Interviewer: The target is bacterial 6,7-dimethyl-8-ribityllumazine synthase, an enzyme of riboflavin biosynthesis. The site combines helices, loops and a little strand.

The target sequence: MAKVLQGRPRGEGVRVGIACARFNEFITKELLRGCVDELERHGVLPEAITVAWVPGSWELPLVCERLAASEAIDAVIALGCVIRGATAHFDYVAGEAAKGVAAASARTGKPVIFGVLTTDTIEQAVERAGTKAGNKGRDAAVAALEMVDLLEDLPE

The starting minibinder, 92 residues long: SEEERTRELIEEGKMRAAFFRLAVERLRALYEGSVGDKELHKFYRRALELLKEEIEYYKEFVKRELDEEDEEVKEILRKLQELIEAIKEIIS

This is the structural model for those sequences.
């Protein structure tokens, strides 16, 4: 019978770093609110959460890697919002942020969760920031905790 | 160059002002359409307040990085100020 490994989103004893982009703060502040609330609901202590604000999603990879490299941090969550028309470089910013966050995770061997909304409209972003389509920040929190738990069980 | 950077910032400012205008229009409609849903109404009010703060921050960025005597910069600043006042009216 196959050995099946699956993490549970347990926050007790977990230390989380969050890099949150200020660009489109009217969305990202709500992502952060949901993210922090969800972490705490799963047992992460408030003092175990570190939040770093960055100017925009372009700056997320650098801060995420620095947080993930720290021996004081078990998982990192990148929060941001890129809306078409809000910047001249929408596709480029979103793609480079995603690539850089994934690379930070691979290089550090820790979960670095991409909790960045990339949408065509403001309504789409609002819907996924705590109204009718959930909150991507909450989803990112659950994913981070699940990955921490999974990695503890993976063979080295 | 410094001149090329300045031109890029002015063009970005025009795009940002247009985006902020769209955001104010969309959030106004959502806010006014949510009067029957207390929690949703509070959400949109908070979003408008944050958008106003973001516009204020960007306006100060423009004043720091660009020449306020430039006619295109004056127009950007005028548009940003109008949006700040519009939000104040919406949530007053």
């Amino acid at each position: 019978m196959a050995k099946v490994l699956q993490g549970r989103p347990r926050g007790e004893g977990v230390r989380v770093g969050i890099a949150c982009a200020r660009f489109n703060e009217f969305i990202t502040k709500e992502l952060l609110r949901g993210c922090v609330d969800e972490l705490e609901r799963h047992g992460v202590l408030p003092e175990a959460i570190t939040v770093a604000w960055v100017p925009g999603s372009w700056e997320l990879p650098l801060v995420c890697e620095r947080l993930a490299a720290s021996e004081a941090i078990d998982a990192v969550i990148a929060l941001g919002c890129v809306i078409r028309g809000a910047t001249a470089h929408f596709d480029y910013v979103a793609g480079e942020a995603a690539k850089g966050v994934a690379a930070a995770s691979a290089r550090t061997g820790k979960p670095v969760i991409f909790g960045v909304l990339t949408t065509d409209t403001i309504e789409q972003a609002v819907e996924r920031a705590g109204t009718k389509a959930g909150n991507k920040g909450r989803d990112a929190a659950v994913a981070a905790l699940e990955m921490v738990d999974l990695l503890e069980d993976l063979p080295e | 160059s410094e001149e090329e950077r300045t031109r890029e910032l002015i063009e970005e400012g025009k795009m940002r002002a247009a985006f902020f205008r769209l955001a104010v229009e969309r959030l106004r409609a959502l806010y006014e359409g949510s009067v029957g849903d207390k929690e949703l109404h509070k959400f949109y009010r908070r979003a408008l307040e944050l958008l106003k703060e973001e516009i204020e921050y960007y306006k100060e960025f423009v004043k720091r990085e660009l020449d306020e005597e430039d006619e295109e910069v004056k127009e950007i600043l005028r548009k940003l100020q109008e949006l700040i006042e519009a939000i104040k009216e919406i949530i007053s």

How do they meet?

Designer: Binder helices 1 and 2 cover the target's nonpolar F26, I122 and V126, amid polar and charged neighbors. Nothing here has been made or assayed; structures and outcomes alike are computed. Each candidate adds mutations to the template, the best design so far, and is compared with it. Residues are the binder's unless assigned to the target.

Interviewer: What does R16K/R26I do?

Designer: R16 lies against target F23 and hydrogen-bonds to the target A86 backbone, while R26 forms a salt bridge with target E123. The pair is computed to be unfavorable. K16 only grazes its partners, and I26 rests on target I122 and E123 without pairing charges. The lost polar bonds probably matter.

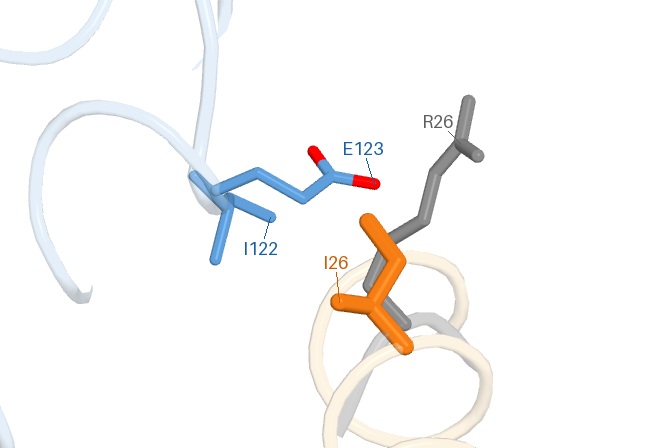
R26I beside target I122 and E123, with the old side chain gray, the new one orange and target residues blue. Only one of the repeated predictions is pictured each time, with dashes for its possible hydrogen bonds; some don't hold up in repeat predictions, and the text doesn't count them.

Interviewer: And M15I/L50Q?

Designer: M15 touches target T87 and A88; L50 touches target F26 and K29. This candidate is predicted to be beneficial and becomes the template. Both positions keep those contacts, and Q50 adds hydrogen bonds to the target's E30, R33 and F26 backbone. Elsewhere, E12 bonds to target T87 and E53 pairs with target K29. Glutamine plausibly suits this polar edge, though neither mutation is isolated.

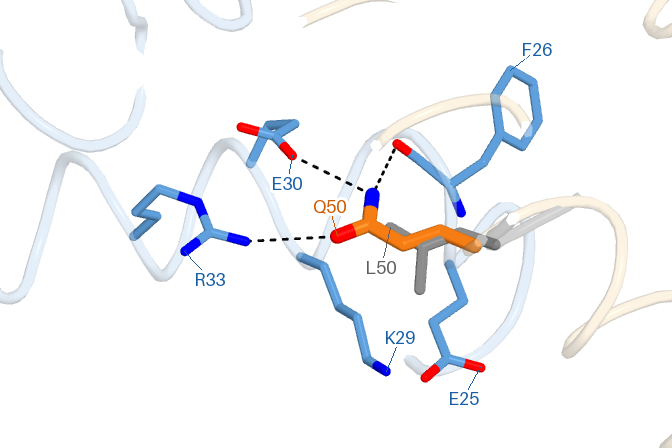
L50Q among target F26, K29, E30 and R33.

Interviewer: What about F19L/R46F?

Designer: F19 nestles among target F26, I83, A86 and I122. R46 pairs with target E30, near the like-charged target R33. The change is predicted to be strongly deleterious, with no reliable binding arrangement. Leucine may underfill the pocket, and phenylalanine cannot make the salt bridge.

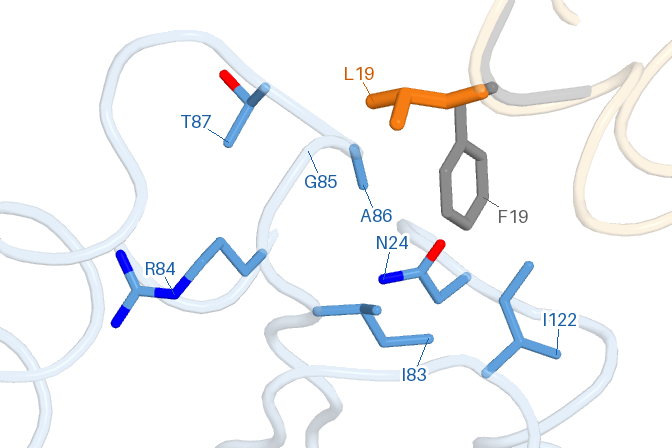
F19L overlaid on the template's pose, near target I83, A86 and I122.

Interviewer: How does L22F/F43Y fare?

Designer: L22 contacts target I122, and F43 lies across target E30, A129, G130 and T131. Together the mutations are computed to be highly unfavorable. Yet F22 keeps its partner, and Y43 adds target V126 and a hydrogen bond to the target A129 backbone. R26 loses its packing against target E123, but the contacts hardly explain so large a setback.

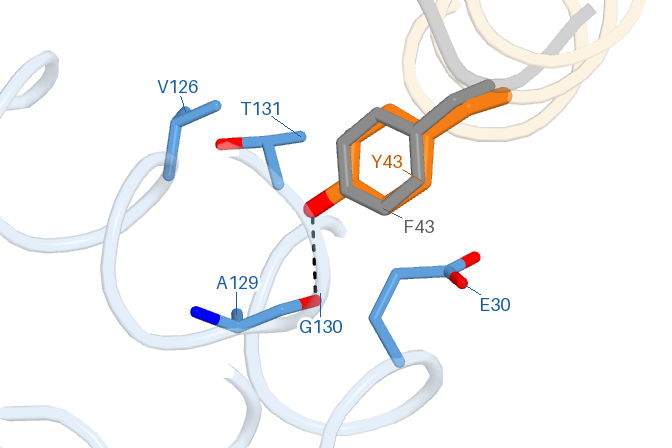
F43Y beside target E30, V126, A129 and T131.

Interviewer: Take A23W/E54Y.

Designer: A23 just brushes target F26 and I122, while E54 hydrogen-bonds to the backbone of target N24, E25 and F26. The candidate is predicted to be severely deleterious and cannot be placed with confidence. Tryptophan may crowd the interface, and tyrosine lacks the carboxylate that seems to cap the start of a target helix.

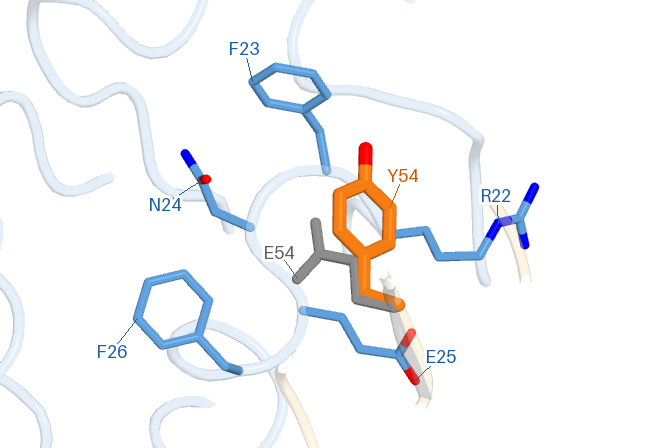
E54Y overlaid on the template's pose, near target N24, E25 and F26.

Interviewer: What happens with L22R/L51R?

Designer: These leucines cover target I122 and F26, respectively. Replacing them is computed to be very unfavorable, leaving the binding geometry uncertain. Burying a charge against target F26 is one possible cause.

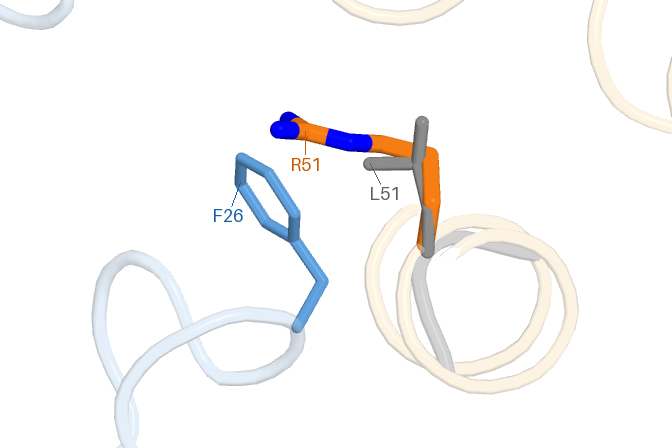
L51R overlaid on the template's pose, beside target F26.

Interviewer: And F19M/A23L?

Designer: Both sit on helix 1 facing target F26 and I122, F19 closely and A23 marginally. The combination is predicted to be strongly deleterious, and no dependable complex emerges. A larger neighbor apparently cannot make up for the missing ring, and may itself clash.

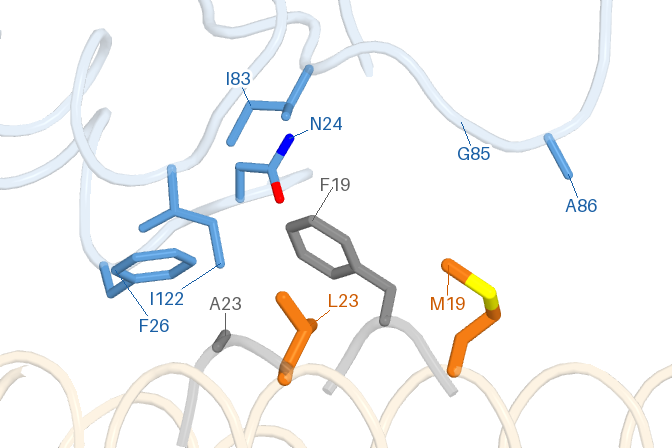
F19M/A23L among target F26, I83, A86 and I122.

Interviewer: What comes of L22E/Y57H?

Designer: L22 leans on target I122, and Y57 on target R22. This pair is predicted to be roughly neutral, so the template stays. E22 still meets target I122, now joined by R26, while H57 only skims target E25. Neither original side chain seems essential.

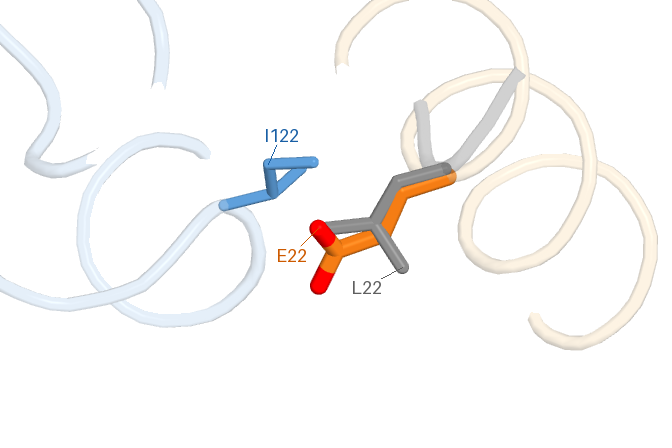
L22E beside target I122.

Interviewer: How about L22I/R46Q?

Designer: L22 has that contact with target I122, and R46 reaches target E30 and R33. The result is computed to be markedly unfavorable. Both replacements scarcely reach their partners, and Q50 loses its bonds to the target's R33 and F26 backbone. Looser packing and a disrupted polar network could both contribute.

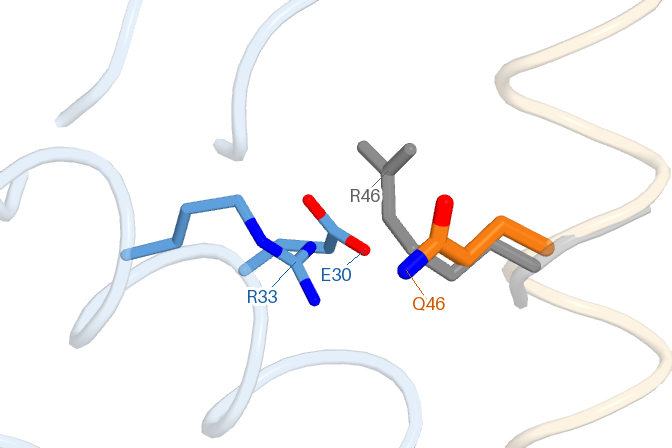
R46Q beside target E30 and R33.

Interviewer: What does L27E/E54K give?

Designer: L27 rests against target F26, and E54 holds the adjacent target backbone. These mutations are predicted to be highly deleterious, with no trustworthy placement. Glutamate probably suits the aromatic surface poorly, and charged lysine cannot accept hydrogen bonds from backbone amides.

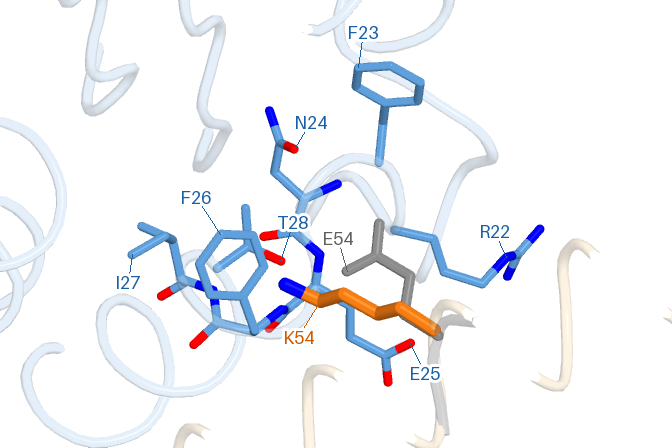
E54K overlaid on the template's pose, near target N24, E25 and F26.

Interviewer: And L51M/E54K?

Designer: L51 contacts target F26, beside E54's backbone bonds. This too is computed to be very unfavorable, and the complex is again uncertain. Methionine stays nonpolar, so suspicion falls on E54K, although it is not examined alone.

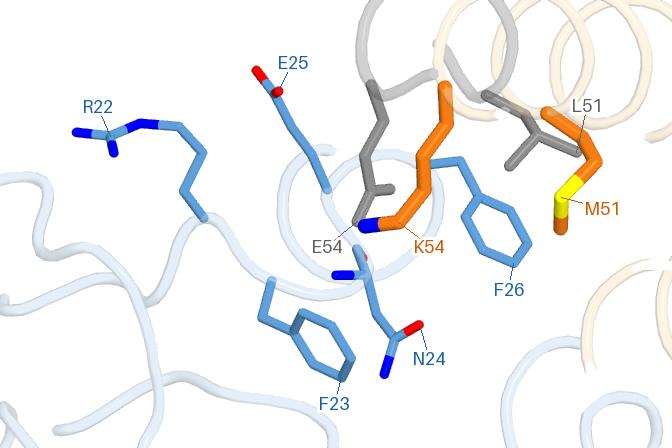
L51M/E54K near target N24, E25 and F26.

Interviewer: Consider F19Y/R26S.

Designer: F19 fills the pocket by target I83, and R26 pairs with target E123. The candidate is predicted to be strongly deleterious. Y19 hydrogen-bonds to target N24 but leaves target F26 and I83; S26 makes only a hydrogen bond to target E123. E12, I15 and R16 lose contacts with target A86 or T87, suggesting that helix 1 sits less snugly.

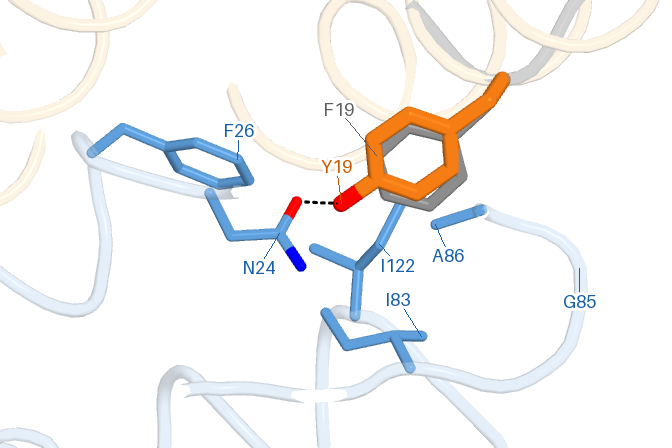
F19Y among target N24, F26, I83 and I122.

Interviewer: What about V62I/L83R?

Designer: Neither V62 on helix 2 nor L83 on helix 3 touches the target consistently. Changing them is computed to be favorable, and both mutations enter the template. The new residues make no steady contact either, so the interface offers no explanation; an effect on the binder's fold is conceivable.

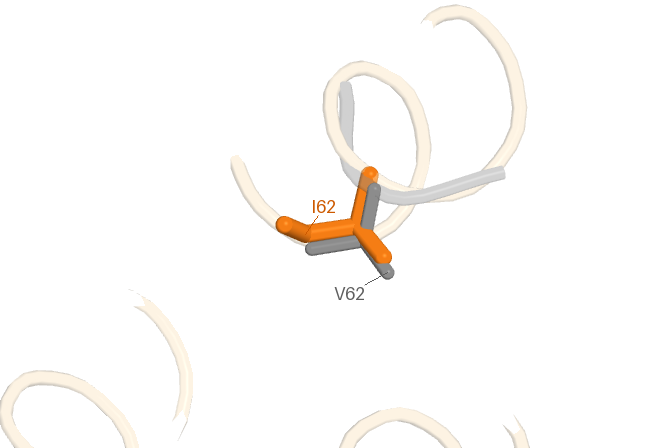
V62I, with no target residue near enough to draw.

Interviewer: How does L30V/F43D do?

Designer: L30 grazes target E123, while F43 spans target E30 and A129 through T131. The swap is predicted to be severely deleterious. V30 loses touch, D43 hardly reaches target G130 and T131, and E12 and I15 release target T87. Short, acidic aspartate is probably a poor substitute for a ring near target E30.

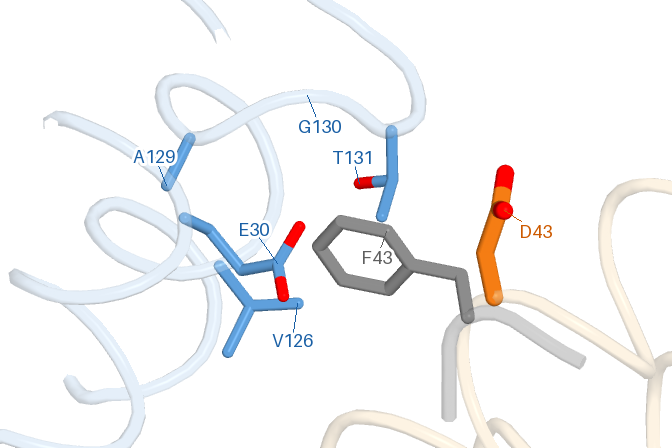
F43D near target E30, G130 and T131.

Interviewer: And F19M/E54Y?

Designer: F19 occupies the nonpolar pocket, and E54 bonds to the backbone of target N24 through F26. Mutating both is computed to be highly unfavorable, yielding no convincing complex. Presumably neither the ring's packing nor the carboxylate's bonding is reproduced.

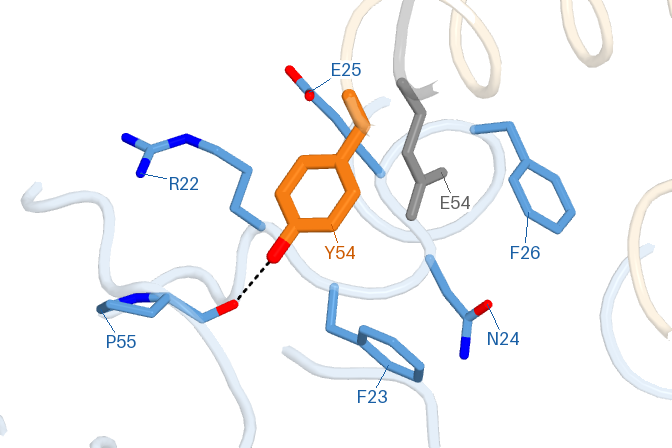
E54Y near target N24, E25 and F26.

Interviewer: What happens with K42R/A47L?

Designer: On helix 2, K42 has no lasting target contact and A47 only brushes target F26. The pair is predicted to be beneficial and is carried forward. R42 remains unengaged, while L47 settles against target E30 and V126, though E12 loses its packing with target T87. Leucine may fill a gap, but R42 could also contribute.

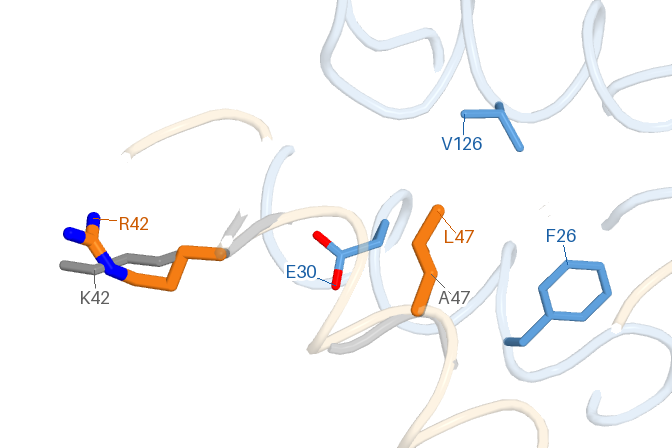
K42R/A47L with target F26, E30 and V126.

Interviewer: Which design is best overall?

Designer: The one carrying M15I/K42R/A47L/L50Q/V62I/L83R. It is computed to be far more favorable than the start, with a confidently modelled interface.

Its sequence: SEEERTRELIEEGKIRAAFFRLAVERLRALYEGSVGDKELHRFYRRLLEQLKEEIEYYKEFIKRELDEEDEEVKEILRKLQERIEAIKEIIS

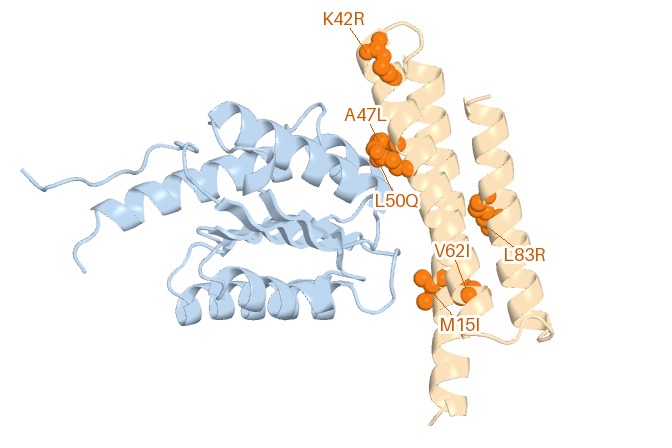
The final complex, target pale blue and binder pale orange, with side chains that differ from the start as orange spheres.

Interviewer: So what does this target want from a binder?

Designer: The predictions favor a nonpolar center: phenylalanine at 19 by target I83, leucines at 27 and 51 on target F26, leucine at 47 on target V126, and phenylalanine at 43 by target T131. Around it they favor specific polar partners: E54 for the target N24 to F26 backbone, Q50 and R46 for target E30, R26 for target E123, and R16 for the target A86 backbone.

They disfavor candidates that replace F19, F43 or E54, enlarge A23, put charges at 27 or 51, or give up the arginine salt bridges. Because the mutations come in pairs, each single-position preference remains an inference.